Scientist: The target is a bacterial XRE family transcriptional regulator, with this sequence: MRGIDKNSIYFDEFAIFTEKLRGKIRQLRKEKKLTQEEMENFELSLRQFQRIESGATINVTLSNLYKISKALNISLSQLLDL

The starting antibody Fv, numbered sequentially along its heavy chain (HC) and light chain (LC), is: VH: QVQLQESGPGLVKPSETLSLTCTVSGGSSIISRYFWGWIRQPPGKGLEWIGSIFNNEIINYNPSLKSRVTISVDTSKNQFSLKMNSMTAADTAVYYCARQEIRPNEDYEDDLYKVFDYWGQGTLVTVSS VL: QSALTQPPSVSGAPGQRVAISCTGSSANIGDRLPVHWYQQLPRTAPKLLIYGGNKRASGVPDRFSGSQSGTSASLVITGLQPEDEADYFCQSLDLADPILVFGTGTKVTVL

Here is the predicted structure of the unmutated complex.
């Protein structure tokens, strides 16, 4: 199944959604004093996590969001409450 | 065609606050649809990203400046603003506003990049006693 | 501070080829993040020249080309013209902090 790309009618709004999500992830990580490297303890490679947190990728998998929620010690629904 | 125009004082005393405004006009210039950035250039030197904003909802600051910078949007005037506290001589620079776009990378399906496609003319801000 | 390094200056005679390097790290250019280039003519604002690594902005002549490989990018100007005398800046995203990072700038002089 394809994600959202430049031809999607949803591209602009989803890019904004992703920017909000990555910003919240960065804020919560910093509040918990976690380094980006420490996300590897939750099965997120440094490269994968940095690309998510920087907004270098538009399509974040549900499984990666789940791992992030575990690292941040919040529910997935709380993470997605933007 | 989108046009950006900086306005504000050209002279600021040390320790005081810089306040600049960027007015967006022309083309498809709906301020609430785009990211907008502030970039500065000290005389004879390179460019430094200060921060970017989307509709007062998403604000990203350069960490080196975050403690003294505030960026905001006024949608009713189609303007966005920069305030920078505690100005010093090192803050003397030309200050630019610019439109920031998020674009898909055509070589890698899920990748995005961020680029500044329209710039204002810039305004020189001198910090002097 | 800048994370992308450029030579301070390059020069060439009219009609010649010049190349401007932009060197980063594994946290930016080396992680397939595209490099953008801006031309700043004397006493003017920067103008987008190359984006997405190798795409020319509207109105930019085809004598300007961009490429990147490894941790470096290059802007090449062929058929150098007097009006190409300007400062050139690269820009990318640095993943580690994350910040939008510019290069140190290169002055192109046409002899």
């Amino acid at each position: 199944m394809r994600g959202i790309d430049k031809n999607s009618i949803y591209f602009d709004e989803f890019a904004i959604f992703t920017e909000k999500l990555r910003g919240k992830i960065r804020q919560l990580r910093k509040e918990k004093k976690l380094t980006q490297e420490e996300m590897e303890n939750f099965e997120l490679s440094l490269r994968q996590f940095q690309r998510i947190e920087s907004g270098a990728t538009i399509n974040v998998t549900l499984s990666n969001l789940y791992k992030i929620s575990k690292a941040l010690n919040i529910s997935l629904s709380q993470l997605l409450d933007l | 065609q989108v046009q950006l125009q900086e306005s504000g004082p050209g002279l600021v005393k040390p320790s005081e606050t810089l306040s600049l405004t960027c007015t967006v006009s022309g083309g498809s210039s709906i301020i609430s649809r785009y990211f907008w950035g502030w970039i500065r250039q000290p005389p004879g030197k390179g460019l430094e990203w200060i921060g970017s904003i989307f509709n007062n909802e998403i604000i990203n600051y350069n960490p080196s400046l975050k403690s003294r910078v505030t960026i905001s949007v006024d949608t009713s005037k189609n303007q966005f603003s920069l305030k920078m506290n505690s100005m010093t001589a090192a803050d003397t620079a030309v200050y630019y506003c610019a439109r920031q776009e998020i674009r898909p990378n055509e070589d890698y399906e899920d990748d995005l990049y961020k680029v500044f496609d329209y710039w204002g003319q810039g305004t020189l801000v001198t910090v002097s006693s | 501070q800048s994370a992308l390094t450029q030579p301070p200056s390059v020069s060439g005679a009219p009609g010649q080829r010049v190349a401007i390097s932009c060197t980063g790290s594994s946290a930016n250019i080396g992680d397939r993040l595209p490099v953008h280039w801006y031309q700043q003519l004397p006493r003017t604002a920067p103008k987008l020249l190359i984006y997405g690594g190798n795409k020319r902005a509207s109105g930019v002549p085809d004598r300007f080309s961009g490429s990147q490989s490894g941790t470096s990018a290059s802007l090449v100007i062929t058929g150098l013209q007097p009006e190409d005398e300007a400062d050139y800046f690269c820009q990318s995203l640095d993943l580690a902090d994350p910040i939008l990072v510019f290069g140190t700038g290169t002055k192109v002089t046409v002899l």

All structures and binding effects here are model predictions, with no experiment behind them.

The first step combines HC I59T, P104F and E106S with LC L33D. What happens?

Colleague: Predicted affinity decreases. In CDR-H3, HC Pro104 rests against target Lys6 and Phe11, whereas phenylalanine reaches only Lys6. Serine also gives up the salt bridge from HC Glu106 to that lysine. LC Asp33 gains salt bridges to target Arg47 and Arg51, apparently too little compensation. HC position 59 has no stable contact either way.

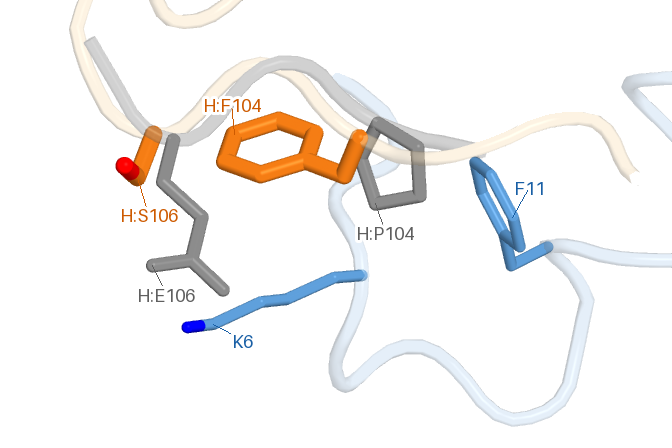
HC P104F and E106S near target Lys6 and Phe11, with old side chains gray, new ones orange and target residues blue. In every panel, a dashed line is a polar contact in that particular model; the text counts only contacts that most of the models share.

Scientist: What about HC R103S and D110S with LC L93E and L95I?

Colleague: The modelled interface deteriorates. In CDR-L3, glutamate loses the nonpolar contact of LC Leu93 with target Ala56, although LC Ile95 adds target Ser54. HC Ser110 keeps its backbone hydrogen bonds but drops the bond to target Asn59. HC position 103 stays marginal, so the two losses are the likelier causes.

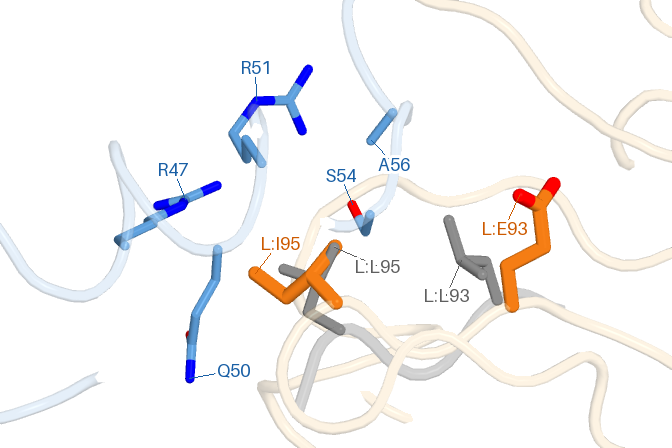
LC L95I and L93E near target Gln50, Arg51, Ser54 and Ala56.

Scientist: And HC F54Q, E57A, R103K and E106L?

Colleague: These are expected to reduce affinity. In CDR-H2, HC Gln54 still meets target Ile16, but a polar amide probably suits it less than an aromatic ring. HC Ala57 and Leu106 forfeit salt bridges to target Lys20 and Lys6, respectively, while HC Lys103 remains peripheral.

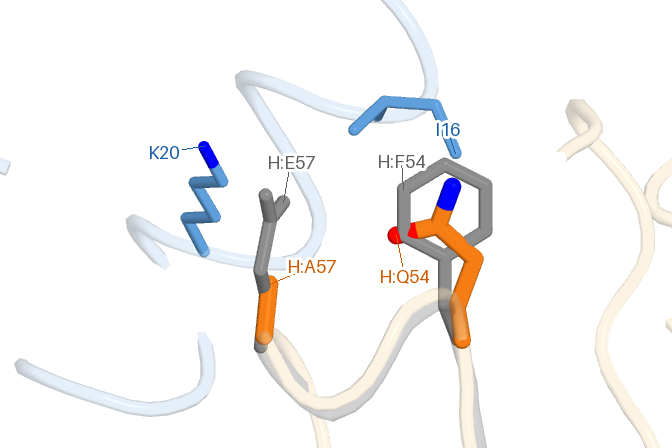
HC F54Q and E57A beside target Ile16 and Lys20.

Scientist: How do HC N60H and D110N fare?

Colleague: The modelled interface improves, and this becomes the parent sequence. HC Asn60 hydrogen-bonds to target Arg22; histidine keeps that bond, lies against the arginine and also bonds to target Glu19. HC Asn110 preserves the aspartate's contacts with target Thr57, Ile58 and Asn59. The histidine's extra reach may explain the gain, but neither change is tested alone.

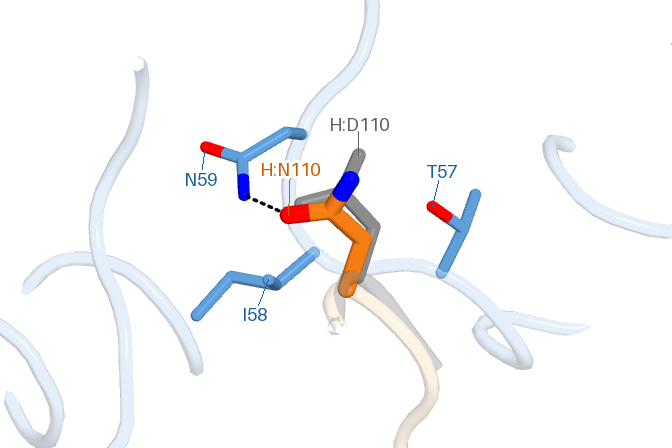
HC D110N alongside target Thr57, Ile58 and Asn59.

Scientist: Next is HC E106Q with LC L33A, L93N and L95I.

Colleague: Predicted affinity decreases sharply. LC Asn93 loses the leucine's packing against target Ser54 and Ala56. LC Ile95 trades contact with target Gln50 and Arg51 for a backbone hydrogen bond to Ser54, and HC His60 lets go of target Arg22. The other two positions have little contact to lose. A polar residue at LC 93 again looks suspect.

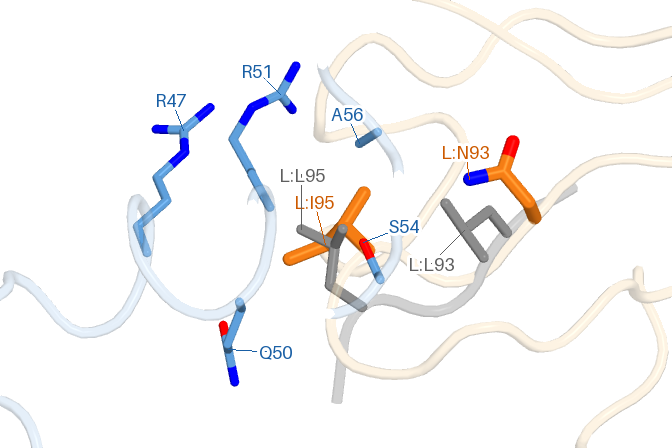
LC L95I and L93N near target Gln50, Arg51, Ser54 and Ala56.

Scientist: What follows from HC F54Y, N110D and D111T with LC R32G?

Colleague: The modelled interface deteriorates. HC Thr111 lacks the aspartate's salt bridge to target Arg51, and HC Asp110 loses touch with target Asn59. LC Gly32 removes a positive charge near Arg51, but also the packing against it. HC Tyr54 still meets target Ile16. The cost cannot be assigned to one change.

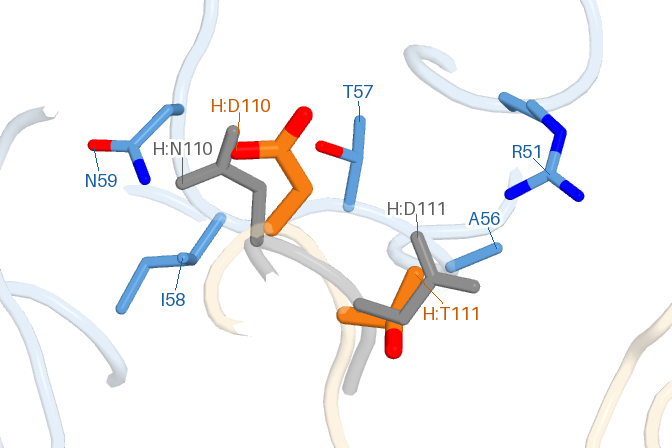
HC N110D and D111T near target Arg51, Thr57 and Asn59.

Scientist: Suppose we take HC I58D and N110M.

Colleague: That is expected to reduce affinity greatly. HC Ile58 covers target Ile16, Glu19 and Lys20; aspartate abandons them for salt bridges with target Arg22 and Arg26. HC Met110 reaches target Gly3 and Ile4 but loses the hydrogen bond to Asn59. The new charge pairs seemingly cannot make up for the lost packing and bonding.

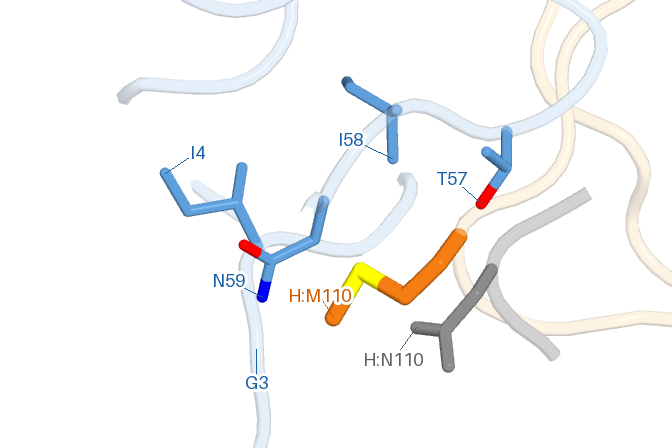
HC N110M among target Gly3, Ile4, Thr57, Ile58 and Asn59.

Scientist: And HC H60Y alone?

Colleague: Predicted affinity decreases steeply. Tyrosine keeps the histidine's contacts with target Glu19 and Arg22, so its own contacts don't explain this. However, HC Phe35 and Ile58 lose target Ile16, and HC Ile102 loses Glu19. The larger ring may disturb its neighbours' fit.

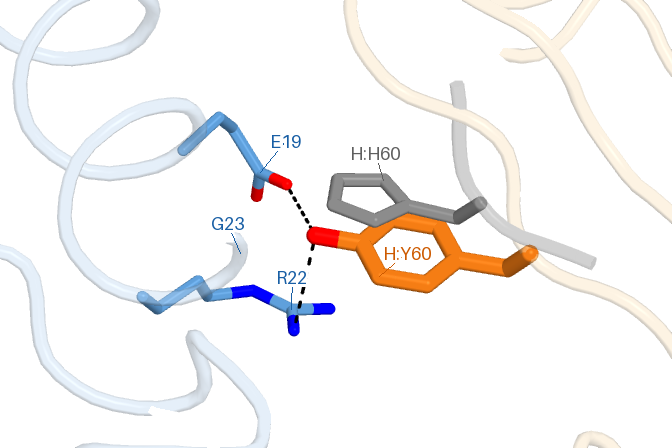
HC H60Y beside target Glu19, Arg22 and Gly23.

Scientist: What do HC E57G and K114S do?

Colleague: The modelled interface deteriorates badly. HC Lys114 forms a salt bridge with target Glu19 and hydrogen-bonds to the backbone of target Ser54 and Gly55; the short serine does none of this. HC Glu57 only grazes target Lys20 in this parent, so losing the lysine probably matters more, though glycine could also loosen CDR-H2.

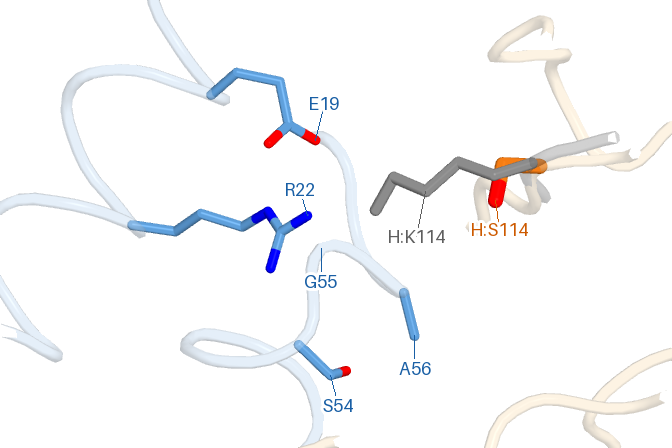
HC K114S near target Glu19, Arg22, Ser54 and Gly55.

Scientist: Then HC L112K with LC R32S?

Colleague: Predicted affinity decreases substantially, and the antibody shifts on the target. HC Leu112 nestles against target Phe11, Thr57 and Ile58, with a backbone hydrogen bond to Ala56. Lysine holds none of these, plausibly because its charge suits that hydrophobic patch poorly. LC Ser32 also retains only a faint contact with target Arg51.

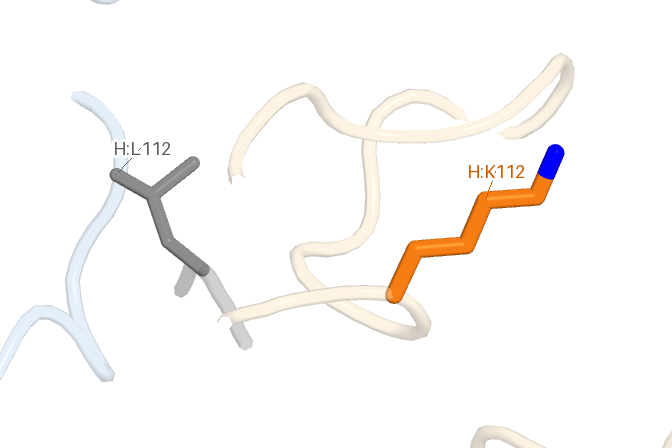
HC L112K, with the old binder laid onto the new pose and no target residue close enough to draw.

Scientist: What about LC L95I by itself?

Colleague: It is expected to enhance affinity, and it joins the parent sequence. Leucine touches target Gln50 and Arg51, while isoleucine touches Gln50 and Ser54. Its earlier branching may fit this helix better, though the contacts don't settle it, and some heavy-chain packing is lost. The earlier setbacks involving this change probably arise from its companions.

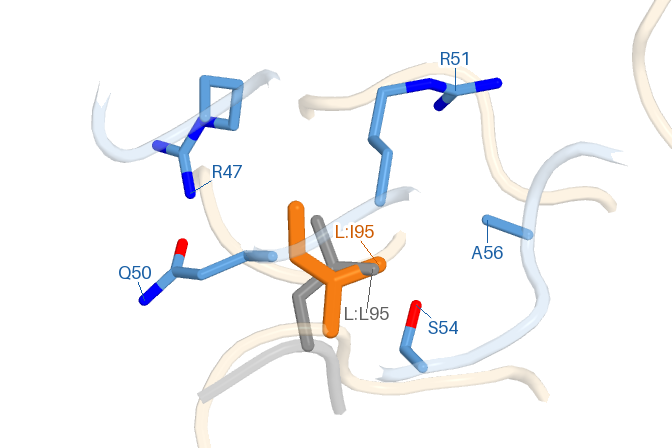
LC L95I near target Gln50, Arg51 and Ser54.

Scientist: Now HC P104E with LC D31S.

Colleague: The modelled interface deteriorates markedly. In CDR-L1, LC Asp31 forms salt bridges with target Arg47 and Arg51; serine keeps only the backbone hydrogen bond to Arg51. HC Glu104 still touches target Phe11 and bonds to the Lys6 backbone, but brings negative charge beside target Asp5. Either change could be costly.

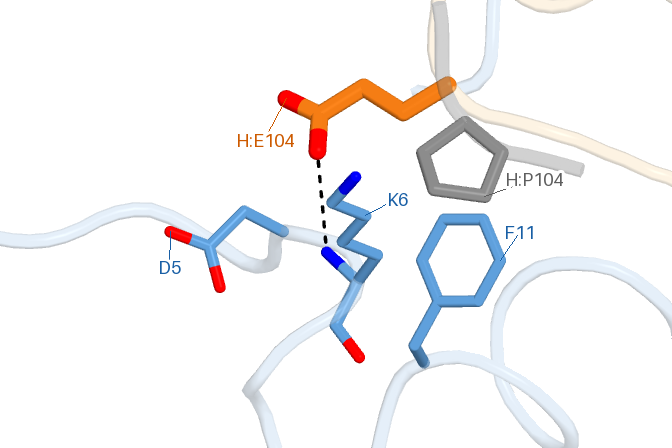
HC P104E near target Asp5, Lys6 and Phe11.

Scientist: How about HC H60Y, N110D and D111T with LC R32G?

Colleague: Predicted affinity decreases by a wide margin. HC Tyr60 loses the hydrogen bond to target Arg22, and HC Asp110 loses its backbone pairing with target Ile58. HC Thr111 and LC Gly32 leave target Arg51 with little contact from either position. This fits the earlier cost of tyrosine, without isolating it.

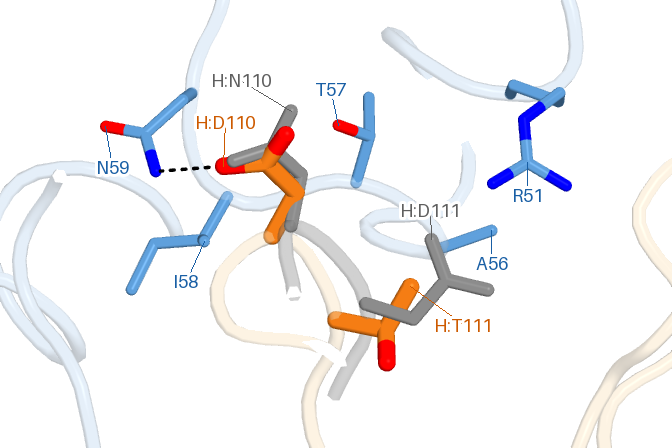
HC N110D and D111T near target Arg51, Ile58 and Asn59.

Scientist: Does HC E109P matter?

Colleague: Predicted affinity is essentially unchanged, so the parent sequence stays. Glutamate and proline both merely brush the target's N-terminal segment and Asn59, suggesting that little depends on this side chain.

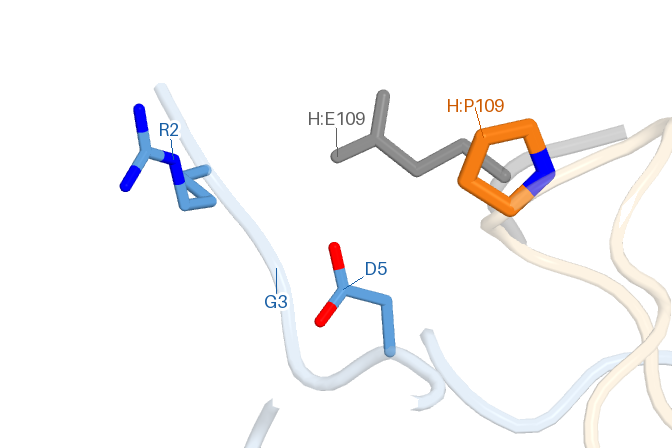
HC E109P near target Arg2, Gly3 and Asp5.

Scientist: And HC E106D?

Colleague: The modelled interface holds about level, and the change is not kept. Aspartate forms a salt bridge with target Lys6 where this parent's glutamate simply leans against it. Such a pair may gain little over contact with water, and LC Asp31 meanwhile loses its backbone bond to target Arg51.

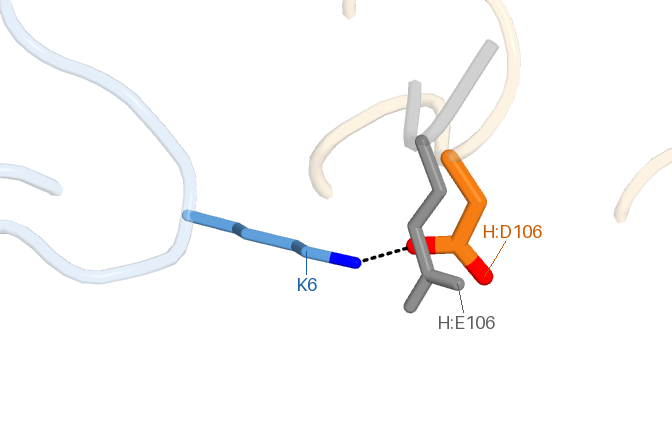
HC E106D beside target Lys6.

Scientist: What comes of HC P104A, D111T and K114R with LC D97L?

Colleague: Predicted affinity increases, and all four enter the parent sequence. HC Arg114 keeps the salt bridge to target Glu19 and the bond to the Gly55 backbone, exchanging the Ser54 bond for packing against Gly55. HC Thr111 replaces a salt bridge to target Arg51 with a hydrogen bond. HC Ala104 still meets target Lys6 and Phe11, and LC Leu97 retains the backbone bond to target Arg26. Each keeps a foothold, but none can be credited separately.

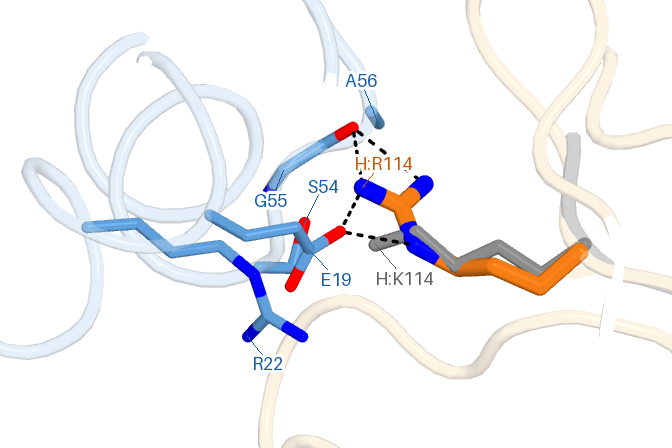
HC K114R near target Glu19, Arg22, Ser54 and Gly55.

Scientist: And LC L97Q?

Colleague: It is expected to leave affinity much the same, so leucine stays. Both residues bond to target Arg26 through their own backbone, which probably makes the side chain secondary.

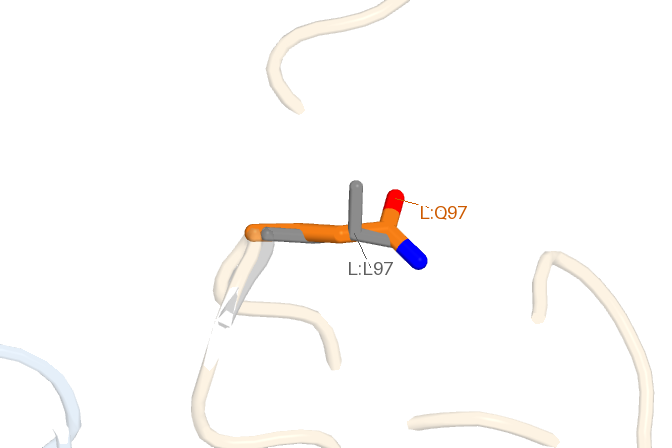
LC L97Q, with no target residue close enough to draw.

Scientist: Which design is best overall?

Colleague: The one carrying HC N60H, P104A, D110N, D111T and K114R with LC L95I and D97L. Its modelled interface is confidently predicted and much improved over the start. Its sequence is: VH: QVQLQESGPGLVKPSETLSLTCTVSGGSSIISRYFWGWIRQPPGKGLEWIGSIFNNEIIHYNPSLKSRVTISVDTSKNQFSLKMNSMTAADTAVYYCARQEIRANEDYENTLYRVFDYWGQGTLVTVSS VL: QSALTQPPSVSGAPGQRVAISCTGSSANIGDRLPVHWYQQLPRTAPKLLIYGGNKRASGVPDRFSGSQSGTSASLVITGLQPEDEADYFCQSLDIALPILVFGTGTKVTVL

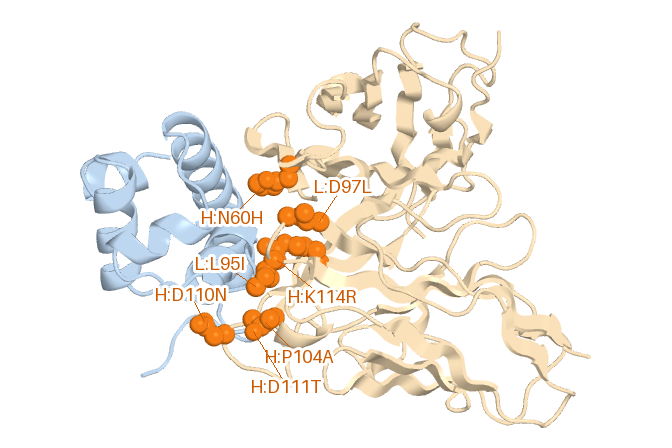
The final complex, with the target pale blue, the binder pale orange and side chains that differ from the start as orange spheres.

Scientist: So what does this target want from a binder?

Colleague: The predictions favor nonpolar packing supported by well-placed polar groups. That means leucine at HC 112 against target Phe11 and Ile58, phenylalanine at HC 54 and isoleucine at HC 58 over target Ile16, and a small residue at HC 104. Around target Gln50, Ser54 and Ala56, they favor leucine at LC 93 and isoleucine at LC 95.

For polar contacts, they favor histidine at HC 60 between target Glu19 and Arg22, a long positive side chain at HC 114 reaching Glu19, asparagine at HC 110 beside target Asn59, and aspartate at LC 31 facing target Arg47 and Arg51. HC 109 and LC 97 appear tolerant.

They argue against tyrosine at HC 60, charged or polar replacements at the hydrophobic contacts, and trading packing for extra salt bridges. The evidence is firmest for LC Ile95 and against HC Tyr60, since those changes are tested alone; most other preferences are inferred from combinations.